Substitutions in a minibinder designed against a GIY-YIG nuclease family protein

The target was a GIY-YIG nuclease family protein from Actinomycetes.

Target sequence: MTPRLLRLRPWLIRALIPTDHIGTYLLYNGDGDLTYVGRSDTDIRRRLIRHSIDRQAEYFTYDIHHSVTSAFDVECALFHLHAGVLSNRLHPDKPDFHQAICIFCSIPQRRSKHS

Starting sequence of the 65-residue minibinder: MTPEELADIIAEEARKYGNINLILFVEDNPYDKIVEELKDLSPKEAKKKLPKIFKKVVKEFKKAQ

Structure prediction before any mutation:
């Protein structure tokens, strides 16, 4: 089953995502190409609304996390897996007040068509 | 009423049904029509009309399944 890309529209974000939740998300351009990975340690809904208002993408997908560490680990994994195509300029930031380490920094970053 | 206020009102009504597929159906089909019908109303008036609108949308959703 292929996951559905969701249009990055404020109404849809509000309808699908509760406030005050930790999460990770992926942003896609109008051609359906992945361009950005992100995380919120506090409110993924607010973060996605801001991206929509700023017109930073056409589509998104998301996951809700129950811990900041889980969200950071997933954000790091996605960043390293897709580094050759992402617009992200910097490695994901460590969560505030947590002892978190990106376990993927010692693994070669993937580029498009690398394998 | 602002477009953001209306979007929140519509989203809250849709969430009452607890059905993600209904939410996606609304996004794909009548959302823009719902906005056009309600955009010139006050928040109170929109909240009053919206349950009746959603009853119709749910009927169409069930037919499309």
């Amino acid at each position: 089953m292929t996951p559905r890309l969701l249009r990055l529209r404020p109404w849809l974000i509000r309808a699908l995502i509760p406030t005050d939740h930790i999460g990770t998300y992926l942003l896609y351009n109008g051609d359906g190409d992945l361009t950005y990975v992100g995380r919120s340690d506090t409110d993924i809904r607010r973060r996605l609304i801001r991206h929509s208002i700023d017109r930073q993408a056409e589509y998104f997908t998301y996951d809700i996390h129950h811990s900041v560490t889980s969200a950071f680990d997933v954000e790091c994994a996605l960043f390293h897996l897709h580094a050759g195509v992402l617009s992200n300029r910097l490695h994901p930031d460590k969560p505030d007040f947590h002892q978190a380490i990106c376990i993927f920094c010692s693994i070669p970053q993937r580029r498009s068509k690398h394998s | 009423m602002t477009p953001e206020e209306l979007a929140d009102i519509i989203a809250e009504e849709a969430r009452k049904y607890g059905n993600i597929n209904l939410i996606l159906f609304v996004e794909d089909n009548p959302y823009d029509k719902i906005v056009e019908e309600l955009k010139d109303l006050s928040p109170k008036e929109a909240k009053k009309k919206l349950p009746k609108i959603f009853k119709k949308v749910v009927k169409e959703f069930k037919k499309a399944q």

All structures and binding effects described here were computed, and none was measured.

The first variant, Glu27→Tyr + Asp28→Gln, was a poorer predicted binder than the starting design, which remained the parent sequence. Binder Glu27, in a loop, had formed salt bridges with target Arg7 and Arg9, hydrogen-bonded to Trp11 and touched Leu12. Tyrosine retained only packing against target Arg9 and Trp11. In helix 3, glutamine gave up the salt bridge from binder Asp28 to target Arg4. The binder also shifted, and its Asp32 lost target Arg9. Removing two acids probably suited this arginine-rich loop poorly.

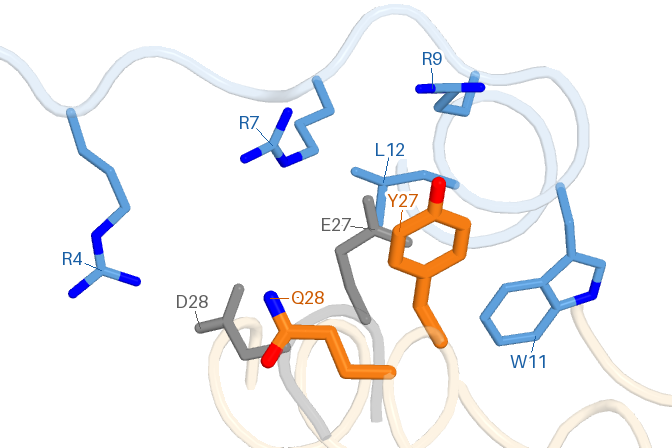
Glu27→Tyr + Asp28→Gln is shown with old side chains in gray, new ones in orange, and target Arg4, Arg7, Arg9, Trp11 and Leu12 in blue. These views use one predicted model apiece and draw its polar contacts as dashes; the text follows the consensus of the predictions, so the two can differ.

Ile23→Trp + Asp28→Arg was predicted to destabilize the complex severely, and no reliable binding mode emerged. Binder Ile23, in helix 2, had rested against target Trp11, Ala15 and Leu16, where an indole may have been too large. Arginine at binder position 28 would also have set a positive charge opposite target Arg4. Either substitution could have been responsible.

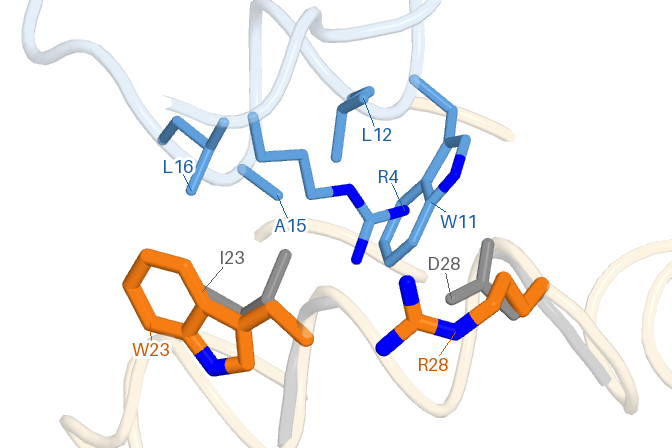
Ile23→Trp + Asp28→Arg is overlaid on the parent pose, beside target Arg4, Trp11, Ala15 and Leu16.

Ile20→Lys + Ile23→Asn greatly underperformed the parent sequence in silico and could not be placed on the target with confidence. Both isoleucines of binder helix 2 had contacted target Leu16, and polar replacements were presumably ill suited to covering this hydrophobic patch.

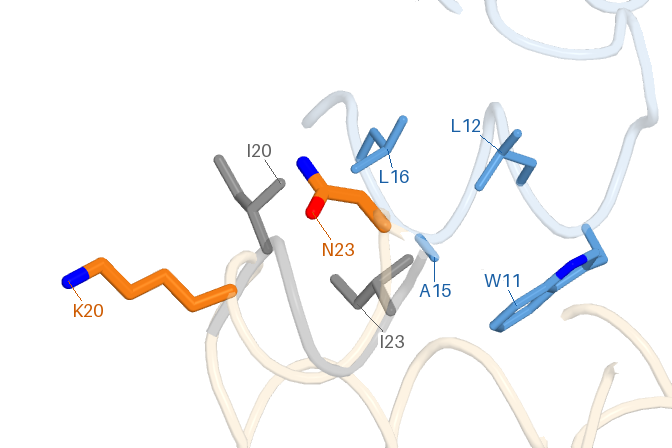
Ile20→Lys + Ile23→Asn is overlaid on the parent pose, with target Trp11, Leu12, Ala15 and Leu16.

Ala11→Val + Phe61→Tyr was inferior by the score. In binder helix 1, valine touched target Trp11, Arg14 and Ala15, as alanine had, while position 61 in helix 4 made no lasting contact with either side chain. Binder Arg15 lost its packing against target Ala15, although binder Glu27 gained some against target Arg7. The branched valine may have crowded a close approach between helices, but its effect was not isolated.

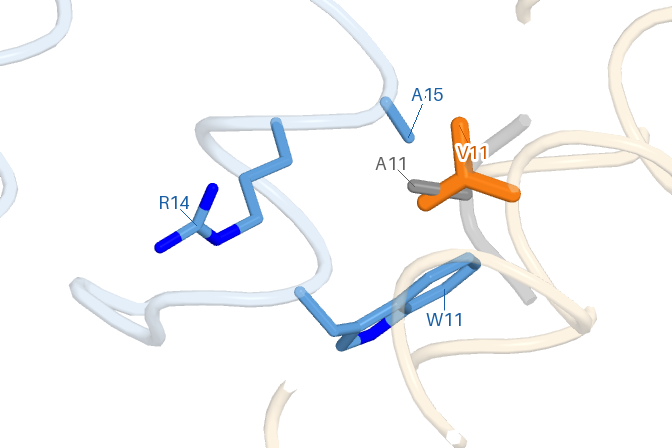
Ala11→Val is shown against target Trp11, Arg14 and Ala15.

Ile10→Tyr + Ile20→Asn gave a far poorer predicted binder, whose position on the target was uncertain. Binder Ile10, in helix 1, had lain against target Trp11, and binder Ile20 against target Leu16. Added bulk at the first site, lost hydrophobic surface at the second, or both could have accounted for this.

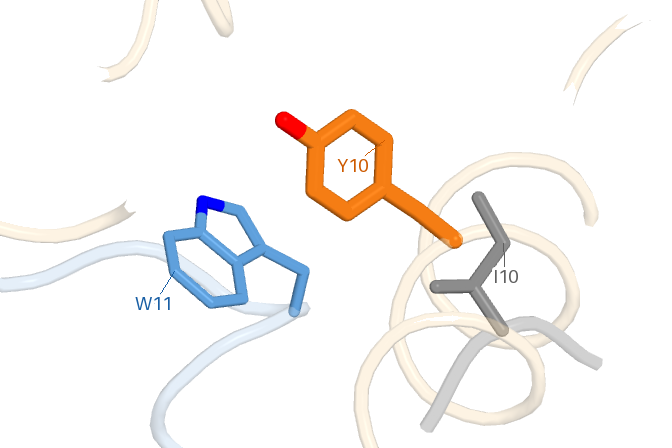
Ile10→Tyr is shown beside target Trp11.

Glu27→Tyr + Asp28→Glu underperformed in silico. Binder Tyr27 hydrogen-bonded to target Arg9 and lay against Arg9 and Trp11, but could not keep the glutamate's salt bridges. Binder Glu28 paired with target Arg7 instead of Arg4. Among other rearrangements, binder Asn21 gained a hydrogen bond to target Arg4, and binder Asp32 again lost target Arg9. Keeping an acid at position 28 was thus not enough, suggesting that a large neutral ring was a poor match for position 27.

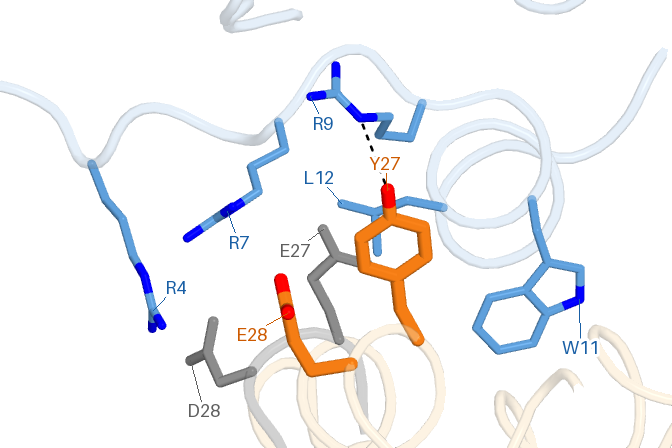
Glu27→Tyr + Asp28→Glu is shown with target Arg4, Arg7, Arg9 and Trp11.

Glu4→Tyr + Val26→Ala was far inferior by the score and yielded no dependable pose. Binder Glu4, in helix 1, had only grazed target Arg14, whereas binder loop residue Val26 had packed against target Trp11. Shortening the valine may have uncovered part of that tryptophan, though the tyrosine could also have contributed.

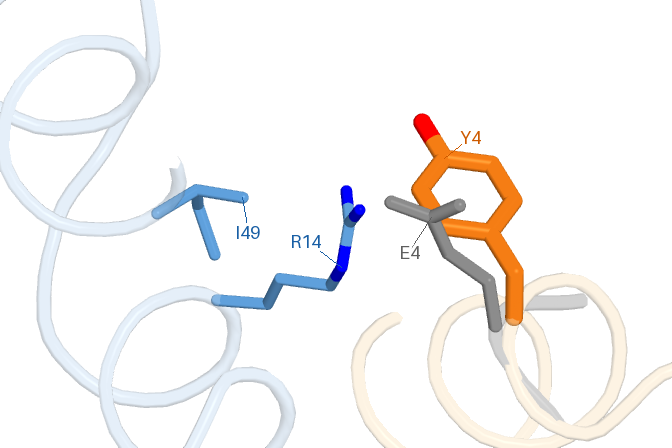
Glu4→Tyr is overlaid on the parent pose, near target Arg14 and Ile49.

Glu12→Lys + Val57→Ile was predicted to stabilize the complex, and this variant became the parent sequence. Neither binder position, in helices 1 and 4 respectively, held a steady contact with the target before or after, so the contacts did not explain the gain.

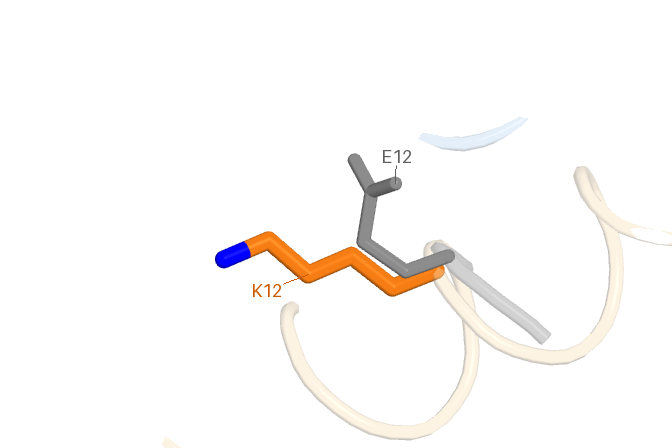
Glu12→Lys is shown with no target residue near enough to draw.

Glu27→Asp + Leu41→Tyr was a much poorer predicted binder than the new parent sequence, with no well-defined placement. Binder Glu27 had engaged target Arg7, Arg9, Trp11 and Leu12, and aspartate offered the same charge with less reach. Binder Leu41 lay in a loop without steady target contact, where tyrosine might have disturbed the binder's own fold. This variant alone could not separate the two effects.

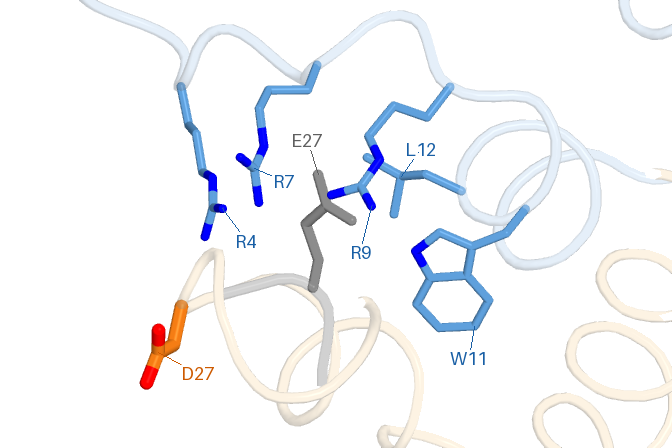
Glu27→Asp is overlaid on the parent pose, with target Arg7, Arg9, Trp11 and Leu12.

Glu27→Asp + Pro30→Glu outperformed the parent sequence in silico and replaced it. Binder Asp27 merely brushed target Arg7, and position 30 in helix 3 had no steady contact as either residue. Elsewhere, binder Asn21 gained a hydrogen bond to target Arg4, and binder Leu24 gained packing against target Leu6 and a backbone hydrogen bond to Arg7. Binder Ile10 and Ala14 lost target Trp11. Binder Asp28 lost target Arg4, and in this model paired with Arg7 and Arg9. A closer fit of helix 2 to the target loop may have outweighed the losses, though neither substitution could be credited alone. Because Asp27 was tolerated here, Leu41→Tyr became the likelier cause of the preceding result.

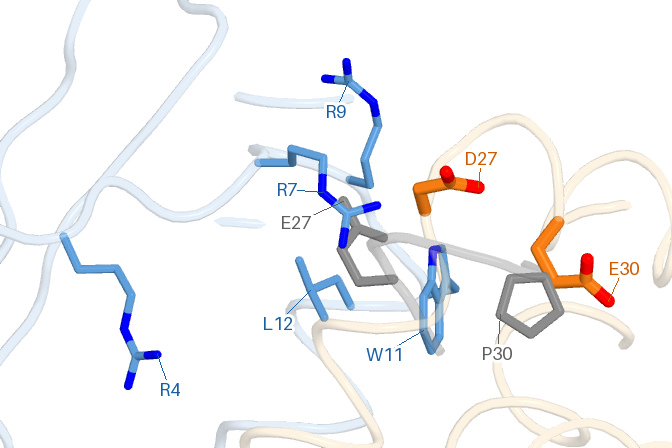
Glu27→Asp + Pro30→Glu is shown with target Arg4, Arg7, Arg9 and Trp11.

Thr2→Ser + Ala46→Val was inferior by the score to this updated parent sequence. Binder positions 2, in a loop, and 46, in helix 4, lacked steady target contacts in both designs, leaving the decline unexplained.

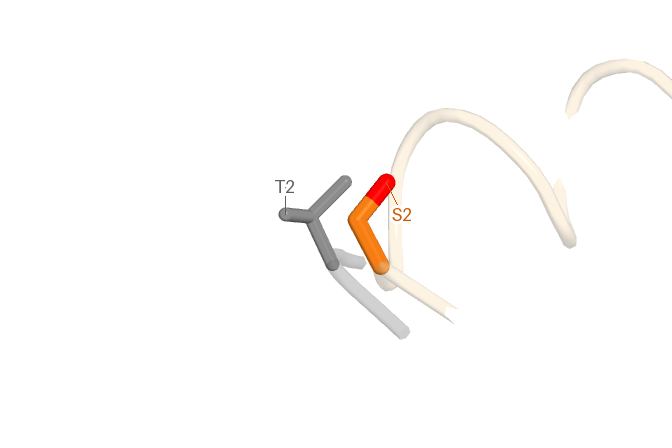
Thr2→Ser is shown with no target residue within drawing range.

Pro43→Ala + Lys47→Arg left predicted binding essentially unchanged, and the parent sequence was retained. Both sites lay in binder helix 4, and neither engaged the target before or after substitution.

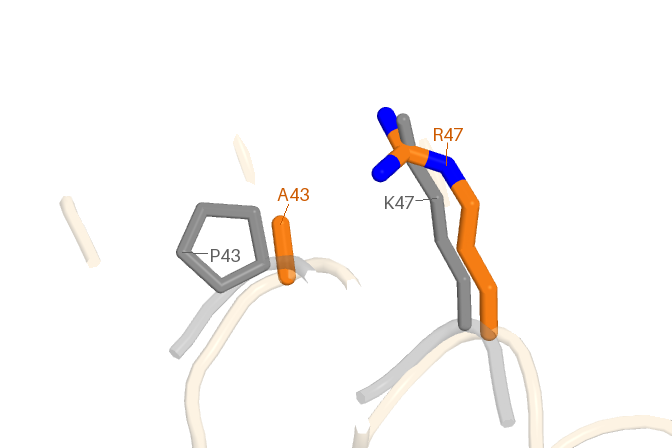
Pro43→Ala + Lys47→Arg is shown with no target residue close enough to include.

Leu24→Asp + Tyr31→Phe was predicted to destabilize the complex greatly, and no credible pose was found. Binder Leu24 had nestled against target Arg4, Leu6 and Leu12, so aspartate would have brought a charge to a partly hydrophobic site. Binder Tyr31, in helix 3, had touched target Trp11, and phenylalanine kept its ring while removing the hydroxyl. Loss of the leucine seemed the more probable cause, but was not tested alone.

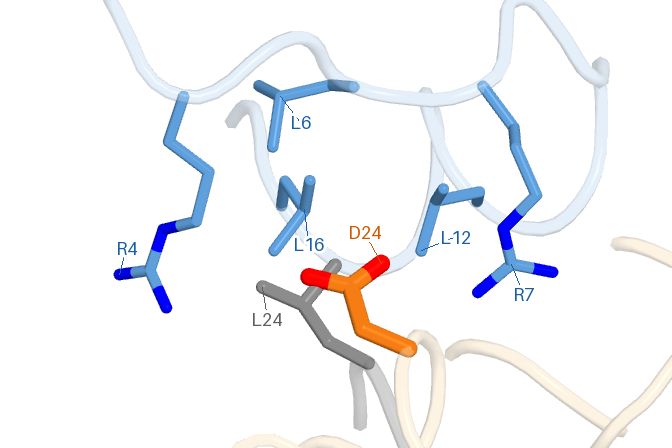
Leu24→Asp is overlaid on the parent pose, among target Arg4, Leu6, Arg7, Leu12 and Leu16.

Ala11→Glu + Asp28→Glu underperformed in silico by a wide margin. The binder moved, and its Glu11 lay against target Trp11, whereas alanine had met target Arg14 and Ala15. Binder Glu28 only skimmed target Arg14, without the aspartate's salt bridges to Arg7 and Arg9. Binder Asp8 lost its salt bridges to target Arg14 and Arg45, and binder Asn21 its hydrogen bond to target Arg4. A long, charged side chain at position 11 may have displaced helix 1.

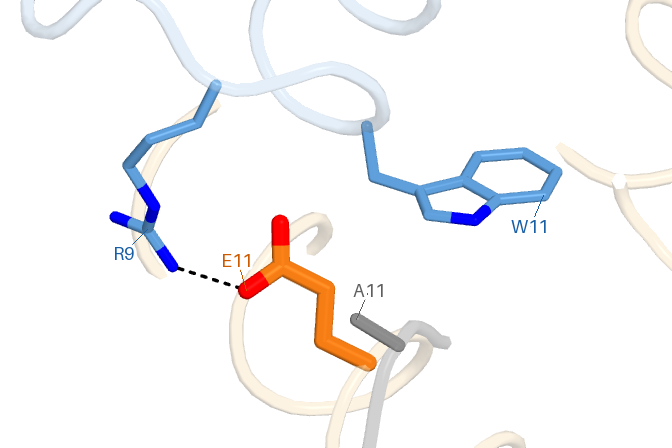
Ala11→Glu is shown near target Arg9 and Trp11, with the parent binder overlaid on the variant's pose.

With Ala11→Gln + Arg15→Gln, the design was a far poorer predicted binder and had no trustworthy orientation. Binder Arg15, in helix 1, had packed against target Ala15 and hydrogen-bonded to its backbone. Glutamine may have been too short to do the same, and too large for the space that binder Ala11 had occupied.

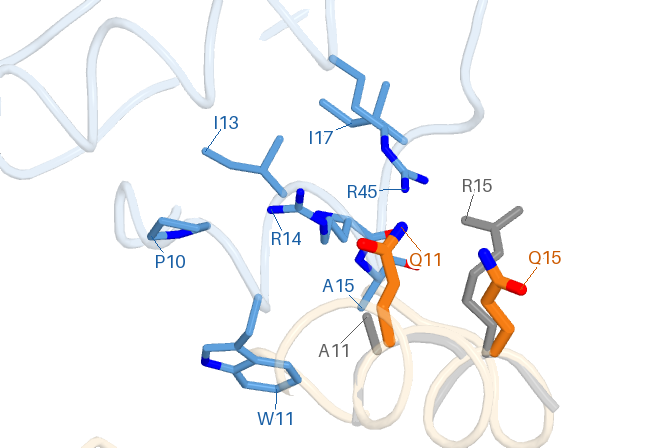
Ala11→Gln + Arg15→Gln is overlaid on the parent pose, with target Trp11, Arg14, Ala15 and Arg45.

Ala11→Ile + Arg15→Trp was greatly inferior by the score, and its binding mode was unresolved. Isoleucine added bulk where the binder had closely approached target Arg14 and Ala15, and tryptophan replaced a flexible, charged hydrogen-bond donor with a rigid ring. Hydrophobic and polar replacements of binder Ala11 had now both accompanied declines, which suggested a size limit.

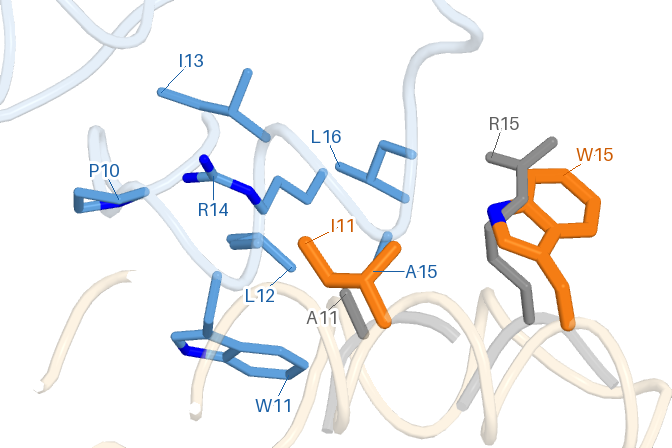
Ala11→Ile + Arg15→Trp is overlaid on the parent pose, with target Trp11, Arg14, Ala15 and Leu16.

Arg15→Tyr + Val26→Phe was predicted to destabilize the complex strongly, leaving no convincing arrangement of the two chains. Binder Val26 had touched target Trp11 and made a backbone hydrogen bond to target Arg7, and phenylalanine may have overfilled that site. Tyrosine may also have failed to reproduce the bond from binder Arg15 to the backbone of target Ala15.

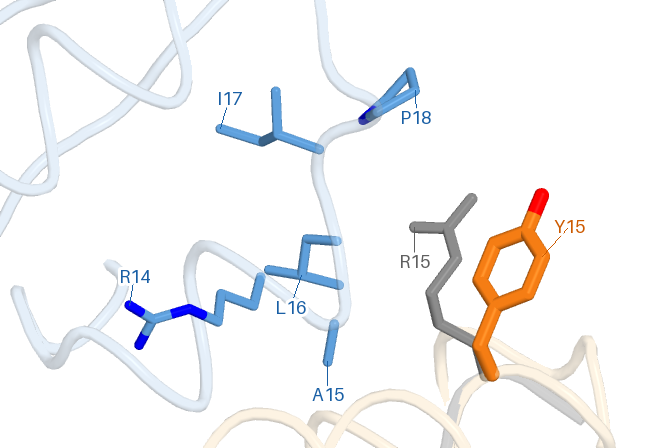
Arg15→Tyr is shown with target Arg14, Ala15, Leu16, Ile17 and Pro18.

The best design carried Glu12→Lys + Glu27→Asp + Pro30→Glu + Val57→Ile. It was a far better predicted binder than the starting design, and its interface was modelled with confidence.

Final sequence: MTPEELADIIAKEARKYGNINLILFVDDNEYDKIVEELKDLSPKEAKKKLPKIFKKIVKEFKKAQ

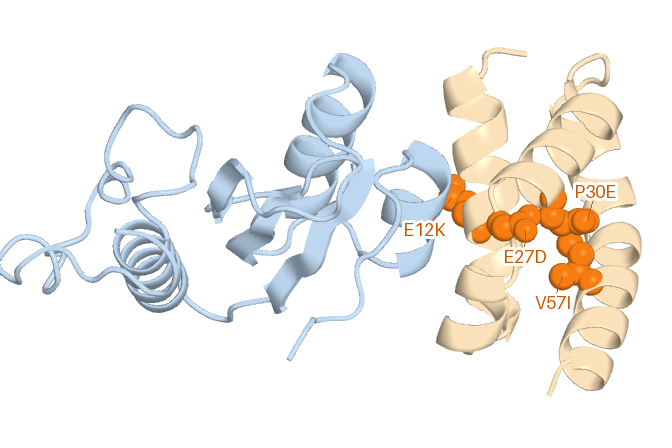
The final complex is shown with the target in pale blue, the binder in pale orange and the side chains that differ from the start as orange spheres.

Overall, the predictions favored a hydrophobic center flanked by acids. Aliphatic side chains at binder Ile20, Ile23, Leu24 and Val26, together with Ala7 and the ring of Tyr31, covered target Leu6, Trp11, Leu12 and Leu16. A small residue at binder position 11 fitted against target Arg14 and Ala15, while binder Arg15 reached the backbone of target Ala15. At the edges, binder Asp8 paired with target Arg14 and Arg45, binder Asp28 paired with target Arg7 and Arg9, and binder Asn21 hydrogen-bonded to target Arg4. The predicted gains left all these side chains in place.

The predictions disfavored enlarging binder Ala11, replacing Arg15, putting polar residues at positions 20, 23 or 24, shrinking Val26, placing aromatic rings at positions 10, 23, 26 or 27, and removing the acid at position 28. Because substitutions were always made in pairs, each of these preferences remained an inference.